# Holding an Arginine-Rich Surface with a Nanobody

How does a binder grip a surface crowded with arginines, where the greasy footholds between the charges are small? That is the problem here. The target is a helix-turn-helix protein from Gammaproteobacteria, a fold best known for binding DNA. The site combines helix surface with loops, including the chain's own N-terminus. Positive charge calls for acidic partners, while the methionines, alanines and a leucine call for snug nonpolar ones.

The binder is a nanobody, numbered sequentially along the chain shown. Every structure and every verdict below is computed, not measured in a laboratory.

Target: MTRNMNTPVARWRARMGLSQRAAAEALGMALSSYQDQERGINRQTGQPIRTPLTLLLACAAIERGIAPVE

Starting nanobody: QVQLQESGGGLVQAGSSLRLACAATGSTSGLSARGWYRQAPGKQRGMVAIIRKDGSTLYADSVKGRFTISRDNAKNTVYLQMNSLKPEDTATYYCHAVLLSGSGYGGTFYDYWGQGTQVTVSS

In silico complex, binder last:
Amino acid sequence: MTRNMNTPVARWRARMGLSQRAAAEALGMALSSYQDQERGINRQTGQPIRTPLTLLLACAAIERGIAPVE
Amino acid sequence: QVQLQESGGGLVQAGSSLRLACAATGSTSGLSARGWYRQAPGKQRGMVAIIRKDGSTLYADSVKGRFTISRDNAKNTVYLQMNSLKPEDTATYYCHAVLLSGSGYGGTFYDYWGQGTQVTVSS
Repeated sequence: MTRNMNTPVARWRARMGLSQRAAAEALGMALSSYQDQERGINRQTGQPIRTPLTLLLACAAIERGIAPVE
Repeated sequence: QVQLQESGGGLVQAGSSLRLACAATGSTSGLSARGWYRQAPGKQRGMVAIIRKDGSTLYADSVKGRFTISRDNAKNTVYLQMNSLKPEDTATYYCHAVLLSGSGYGGTFYDYWGQGTQVTVSS
């Protein structure tokens, strides 16, 4: 029963201790969209997902407690 | 291979305190962040409190100042001290753990959930 996810998003969530739903909420994403990013594969198409730079930066900002710009 | 066991739930009056405990057993050497979530009927399961490997904590706004998460690493147990309980705190409380396995490339990680313990706060 392994959820082996080598994506940067998966490792970020593991460090943060968030459930998937909490992580999606923190990022302002729908849960299903977040889950695709964490897995690295689009569930409907089967195609790989390259993690967007903006998502990586958002994860880093949240980890450091940086508030969104206004 | 991790089992989480919650305890400490019950029926109490508003203004009372409860302490929940979540013991982890099994292959626990990779345990990282631990937390508490709650779900009331008709609601989604929501974060209550998280304690991370480095000891930092995060709380839902609705419980700040009233709830305190803590841990005892020797017992592999996390606690949720719930003070000044309100009827709105009524829910099933679930403990959550993230485990990172150090074997293999990139590591592997799992989410574990307890079975839940009921907390009911009467007015």

The starting nanobody has no reliable predicted placement on the target. It is the first incumbent, and each mutant is compared with the incumbent of its moment.

## The end of CDR3 and the middle of CDR2

Would the Tyr110Glu mutant be predicted to bind the target better or worse than the incumbent?

Neither; the two are predicted to be about the same, and the incumbent stays. Residue 110 lies late in the binder's CDR3. The mutation replaces an aromatic ring with a negative charge, which could in principle suit an arginine-rich surface. Neither version is placed reliably, so no contact explains the tie.

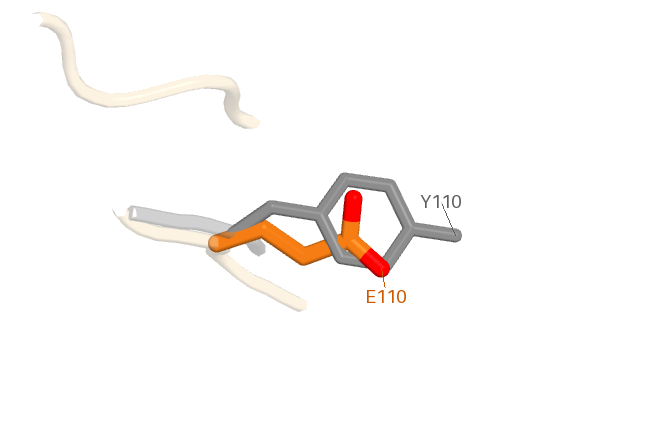
Close-up of Tyr110Glu, with the old side chain gray, the new one orange and the target's residues blue, though none is close enough to be drawn. Dashes in these pictures mark polar contacts in a single prediction; the text follows the consensus of the predictions, so the two can differ.

What does Arg52Asn, in CDR2, do to predicted affinity for the target?

It lowers it, and the incumbent is kept. Asparagine is shorter than arginine and carries no charge, so it has less reach and fewer ways to interact. That may matter, but with both placements uncertain, the contacts cannot confirm it.

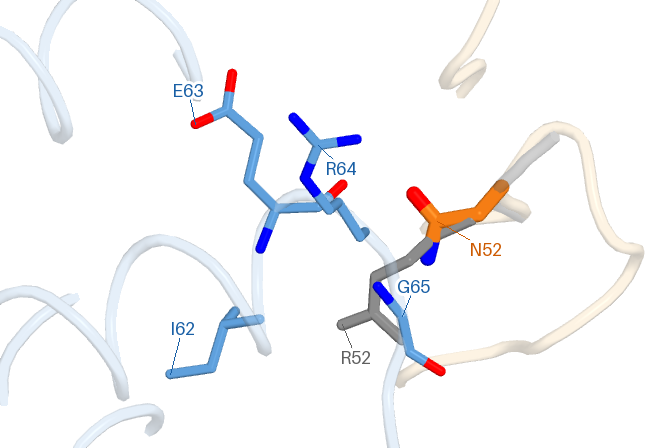
Close-up of Arg52Asn, with target residues Ile62, Glu63, Arg64 and Gly65 drawn.

## The acidic position and its neighbor

How would you describe the impact of Asp111Glu, near the end of CDR3, on binding?

Positive, by prediction, and this mutant becomes the incumbent. Asp111 had no reliable contacts to compare. Glu111 now forms a salt bridge with the target's Arg13, and its backbone hydrogen-bonds with the backbone of Met1. Both side chains are acidic, but glutamate is longer, which probably helps it reach the arginine.

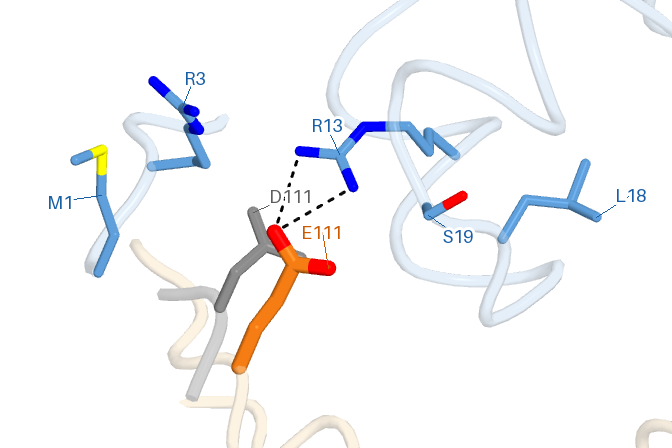
Close-up of Asp111Glu, with target residues Met1, Arg3, Arg13, Leu18 and Ser19 drawn.

Is predicted binding impaired by Tyr110Lys, next door to the new glutamate?

Yes, impaired, so the incumbent stands. Its Tyr110 rests against the target's Thr2. Lys110 has no lasting contact, and the whole binder is modelled in a different position. The lost contact fits the result, but because everything has moved, the contacts do not show why lysine fares worse.

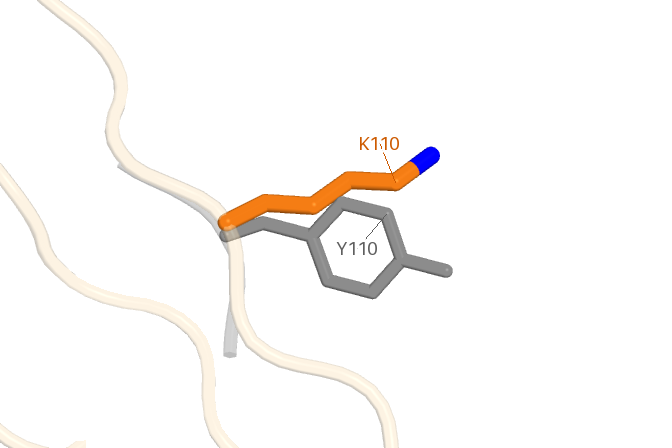
Close-up of Tyr110Lys, with no target residue close enough to be drawn.

## Around the Gly17 loop

Would a mutant carrying both His96Gln and Ser103Tyr, in CDR3, be predicted to bind better or worse than the incumbent?

Far worse, and it is dropped. In the incumbent, the side chain of His96 hydrogen-bonds to the backbone of the target's Gly17, while Ser103 only grazes Met5. With both mutations, the placement is no longer reliable. Glutamine is polar but lacks histidine's ring, and tyrosine is much bulkier than serine. Either change could be the cause; the pair cannot say which.

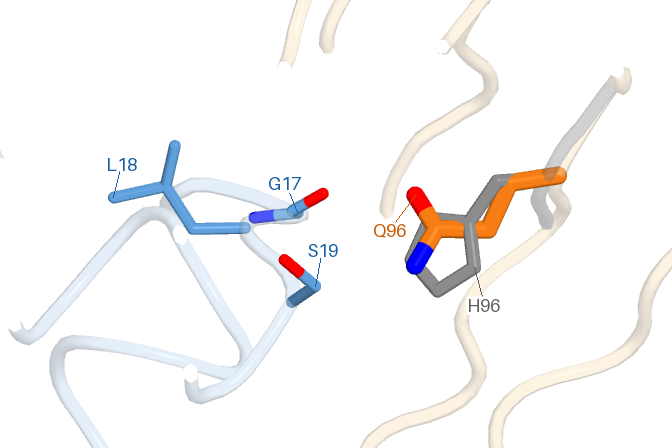
Close-up of His96Gln, with target residues Gly17, Leu18 and Ser19 drawn.

What do Ala33His in CDR1 and Ile50Ser in CDR2 together do to predicted affinity?

They lower it by a large margin, leaving the incumbent in place. Ala33 lightly touches the target's Gly17, and Ile50 lies against Leu18. Neither replacement has a dependable contact. Serine is a smaller, more polar partner for leucine, and histidine brings bulk where alanine had little, so both are plausible culprits, neither isolated.

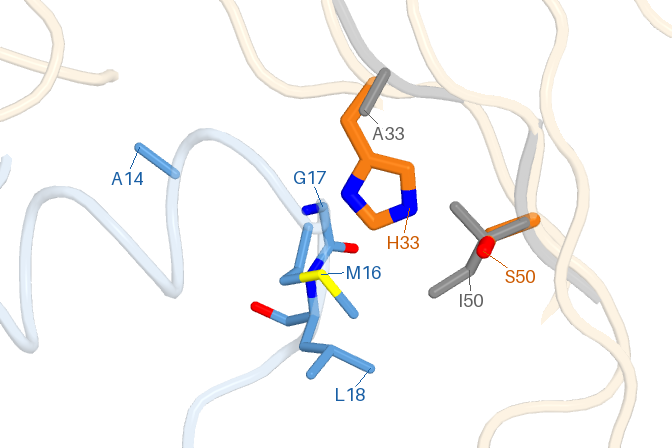
Close-up of Ala33His and Ile50Ser, with target residues Ala14, Met16, Gly17 and Leu18 drawn.

How would you describe the impact on binding of Ser32Gly in CDR1 combined with Tyr110Ala in CDR3?

Strongly negative, by prediction; the incumbent continues. Ser32 makes only slight contact with the target's Ala14, whereas Tyr110 sits against Thr2. The mutant has no reliable placement. Alanine removes nearly all of the tyrosine's surface, which may well hurt, but the glycine came with it and shares the suspicion.

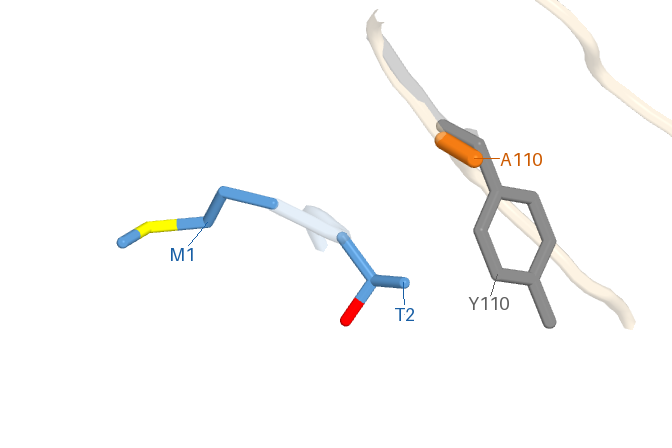
Close-up of Tyr110Ala, with target residues Met1 and Thr2 drawn.

## CDR3 side chains near Met5

Is predicted binding impaired by Leu100Phe?

Yes, severely, and the incumbent is retained. Leu100, in CDR3, nestles against the target's Met5. Phenylalanine is also nonpolar, yet the mutant loses its reliable placement. Greasiness alone evidently does not secure this position; the larger, flat ring is probably a poor fit.

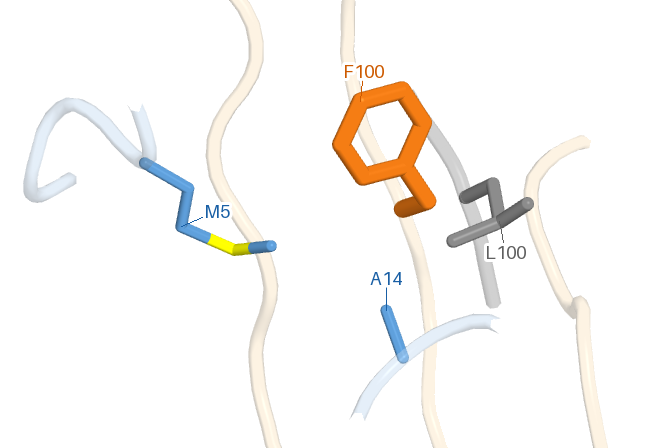
Close-up of Leu100Phe, with target residues Met5 and Ala14 drawn.

Would the Phe109Leu mutant, also in CDR3, be predicted to bind better or worse than the incumbent?

Worse, so the incumbent remains. Phe109 lies against the target's Arg3, Met5, Arg13 and Ala14, and its backbone hydrogen-bonds with that of Arg3. Leu109 keeps Arg13 and Ala14 and adds Ala10, but loses Arg3, Met5 and the hydrogen bond. Elsewhere, Ile50, His96 and Val98 gain contacts with Gly17, Ser19 and Ala14, while Tyr105 leaves Asn6 and Glu111 loses its backbone bond with Met1. The likely reason is that leucine, smaller and without a ring, covers less of this surface.

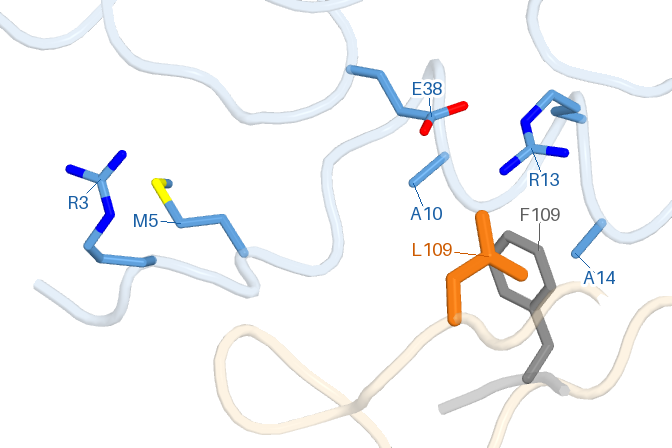
Close-up of Phe109Leu, with target residues Arg3, Met5, Ala10, Arg13, Ala14 and Glu38 drawn.

## The tip of CDR3 and its reach into CDR2

What does Tyr105Lys, made together with Thr108Ser, do to predicted affinity?

It raises it greatly, and the double mutant is the new incumbent. Tyr105 had rested on the target's Asn6; Lys105 lies along Arg11 instead. Residue 108 touches Arg3, Asn4 and Met5 lightly before and after, with Thr2 added for serine. Phe109 also gains Ala10. A lysine beside an arginine is not an obvious attraction, so the contacts do not fully explain the size of the gain, nor which mutation earns it.

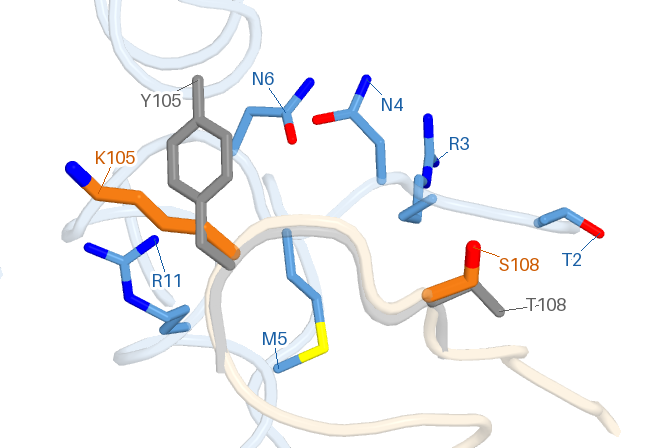
Close-up of Tyr105Lys and Thr108Ser, with target residues Thr2, Arg3, Asn4, Met5, Asn6 and Arg11 drawn.

How would you describe the impact on binding of Arg52Tyr in CDR2 with Gly107Phe in CDR3?

Strongly negative, by prediction, so the incumbent holds. Arg52 lies against the target's Met16, and its side chain hydrogen-bonds to the backbone of Glu63. Gly107 pairs backbone to backbone with Met5. The mutant has no reliable placement. Tyrosine lacks arginine's charge, and phenylalanine puts a large ring where there was no side chain; the two effects cannot be separated.

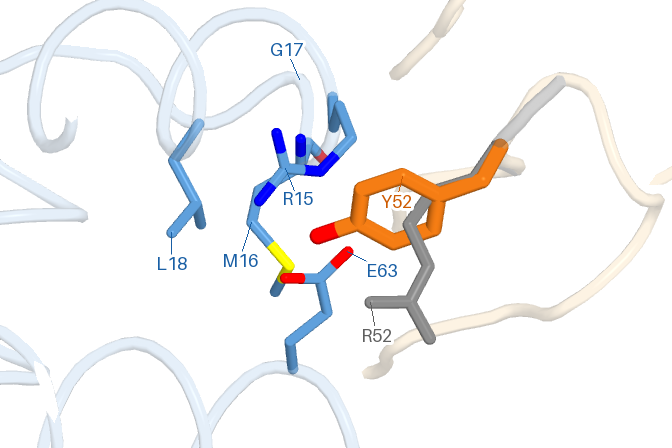
Close-up of Arg52Tyr, with target residues Arg15, Met16, Gly17, Leu18 and Glu63 drawn.

## Along CDR3, from 100 to 111

Is predicted binding impaired by Leu100Ile and Phe109Pro together?

Yes, badly; the incumbent is unchanged. Its Leu100 now makes only light contact with the target's Ala14, while Phe109 spans Arg3, Met5, Ala10, Arg13 and Ala14 and keeps its backbone bond with Arg3. In the mutant, the binder shifts: Ile100 lies against Glu63 and Arg64, and Pro109 holds nothing steadily. Proline has no aromatic ring to cover that surface, a likely handicap, though isoleucine's share is unknown.

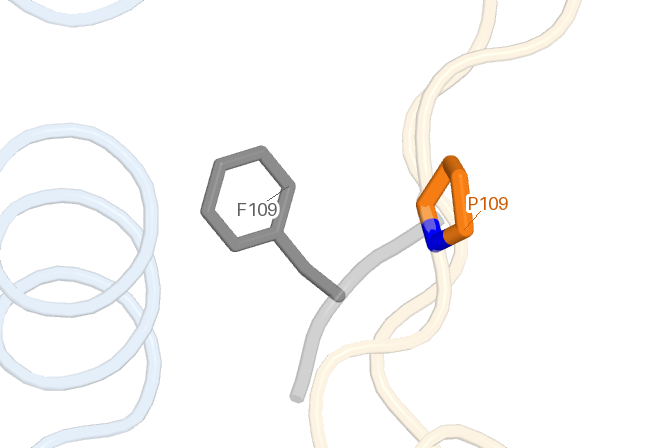
Close-up of Phe109Pro, with no target residue close enough to be drawn.

Would Tyr110Lys, now tried in the newer incumbent, be predicted to bind better or worse?

Far worse, and the incumbent keeps its tyrosine. As before, Tyr110 rests against the target's Thr2, Lys110 finds no lasting partner, and the modelled binder sits elsewhere. The contacts record the displacement without revealing its cause.

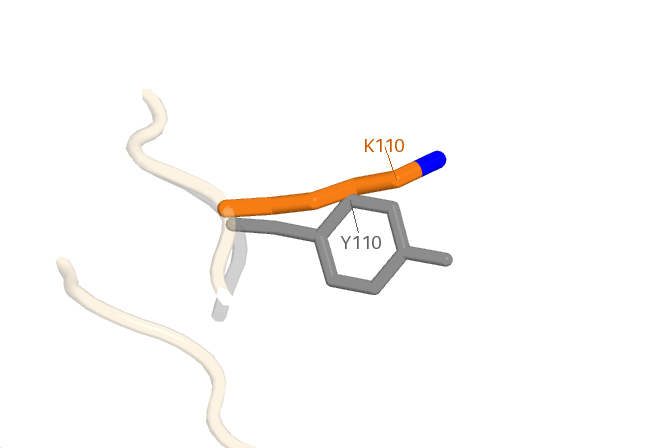
Close-up of Tyr110Lys in the newer incumbent, with no target residue close enough to be drawn.

What do Lys105Tyr and Glu111Asp, both reversions to starting residues, do to predicted affinity?

They lower it sharply, so neither is adopted. Lys105 lies along the target's Arg11. Glu111 forms salt bridges with Arg3 and Arg13, plus a backbone-to-backbone bond with Met1. None of this is reliably modelled in the mutant. Aspartate's shorter reach is a reasonable suspect, in keeping with the earlier gain from Asp111Glu alone, but the tyrosine may contribute too.

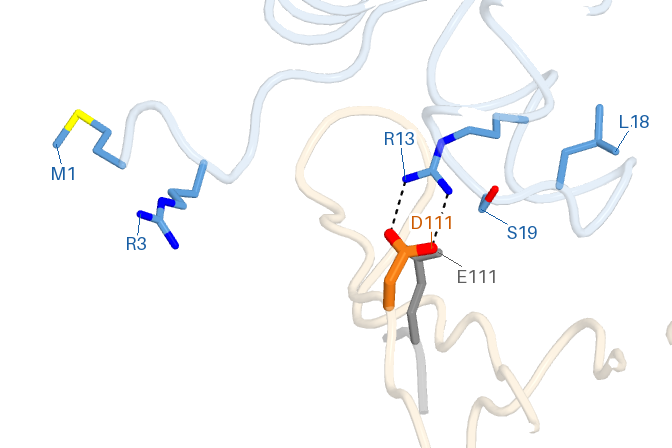
Close-up of Glu111Asp, with target residues Met1, Arg3, Arg13, Leu18 and Ser19 drawn.

## Glycines of CDR3 and the aromatic beside them

How would you describe the impact on binding of Gly104Asn combined with Phe109Ile?

Strongly negative, by prediction; the incumbent stays. Gly104 had only faint contact with the target's Met5 and Arg11, and Asn104 has none that lasts. Ile109 keeps Ala10, Arg13 and Ala14 but gives up Arg3, Met5 and the backbone bond with Arg3. Side-chain hydrogen bonds from Tyr37 and His96 to the backbone of Gly17 vanish, as does Lys105's contact with Arg11. New ones from Ser32 and Arg52 to the backbones of Ala14 and Met16, and a His96 contact with Ser19, do not compensate. Isoleucine's lack of a ring probably matters, but asparagine is not cleared.

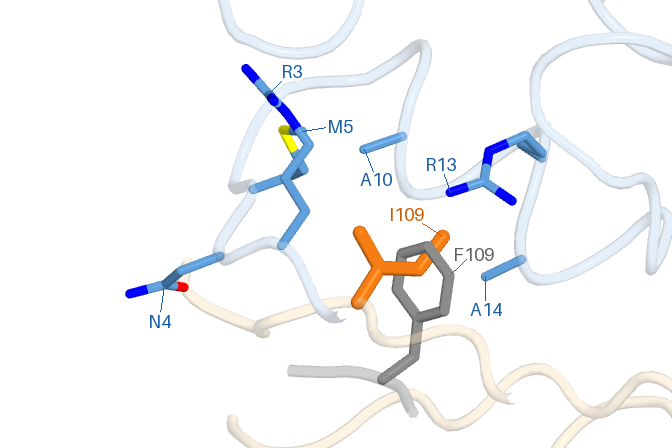
Close-up of Phe109Ile, with target residues Arg3, Asn4, Met5, Ala10, Arg13 and Ala14 drawn.

Is predicted binding impaired by Gly107Pro?

Yes, impaired, and the incumbent survives. The backbone bond between Gly107 and the target's Met5 disappears. Pro107 touches Arg11 instead, where Lys105 no longer does, and Phe109 loses both its contact and its backbone bond with Arg3. Proline's stiffer backbone probably suits this stretch poorly.

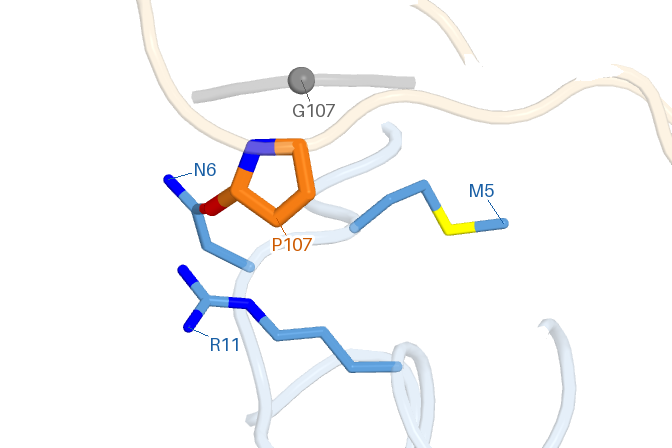
Close-up of Gly107Pro, with target residues Met5, Asn6 and Arg11 drawn.

## Positions 100 and 110 together

Would a mutant with both Leu100Val and Tyr110Lys be predicted to bind better or worse than the incumbent?

Better, and it becomes the incumbent. Val100 settles against the target's Met5, where Leu100 had lightly touched Ala14. This time Lys110 does rest on Thr2, as the tyrosine did. Lys105 moves from Arg11 to Asn6, and Glu111 loses its backbone bond with Met1. In this same background, Tyr110Lys alone was far worse, so the lysine's outcome depends on its partner. Valine's smaller size may help the fit, but Leu100Val was never tried alone.

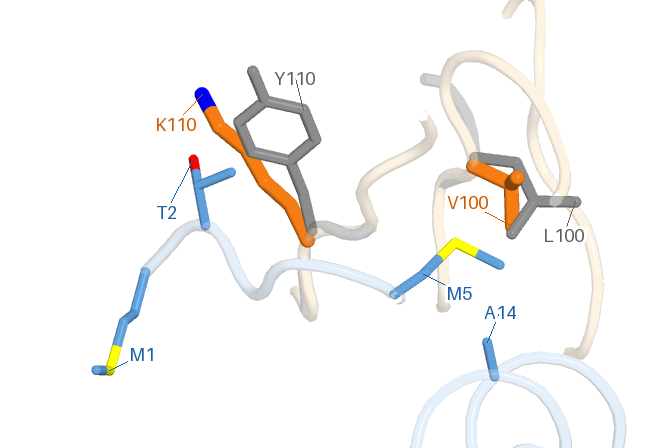
Close-up of Leu100Val and Tyr110Lys, with target residues Met1, Thr2, Met5 and Ala14 drawn.

That mutant is the overall best, predicted to be far better than the starting nanobody, with a confidently modelled interface.

Final nanobody: QVQLQESGGGLVQAGSSLRLACAATGSTSGLSARGWYRQAPGKQRGMVAIIRKDGSTLYADSVKGRFTISRDNAKNTVYLQMNSLKPEDTATYYCHAVLVSGSGKGGSFKEYWGQGTQVTVSS

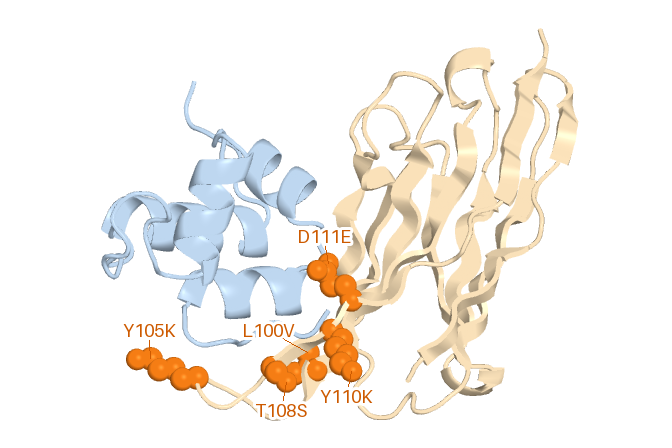
The whole final complex, with the target pale blue, the binder pale orange and the side chains that differ from the start shown as orange spheres.

## What this target wants from a binder

The predictions favor a CDR3 that does most of the holding. Position 109 wants a phenylalanine to cover Arg3, Met5, Ala10, Arg13 and Ala14: leucine alone is worse, and isoleucine and proline fail in company. Position 111 wants an acid with reach, and glutamate, bridging Arg3 and Arg13, is favored over aspartate. Position 107 is best left as glycine, whose backbone pairs with Met5; proline is worse alone, and phenylalanine fails alongside another mutation.

Position 100 favors a compact aliphatic side chain near Met5, not phenylalanine. Valine succeeds only as tested, with Lys110; isoleucine's case is unresolved. Position 110 depends on context: tyrosine or lysine can rest on Thr2, but lysine does well only beside Val100. Lys105 and Ser108 arrived together and share their credit.

In CDR2, Arg52 reaches Met16 and the backbone of Glu63, and asparagine is a predicted step down. Ile50 against Gly17 and Leu18, and His96 bonding to the backbone of Gly17, look worth keeping, though each was changed only in a pair. Tyr37, Gln44, Val98 and Trp113 also touch the target but were never varied.

What to avoid, then, is trimming the ring at 109, shortening the acid at 111, stiffening the backbone at 107, or judging position 110 without regard to position 100.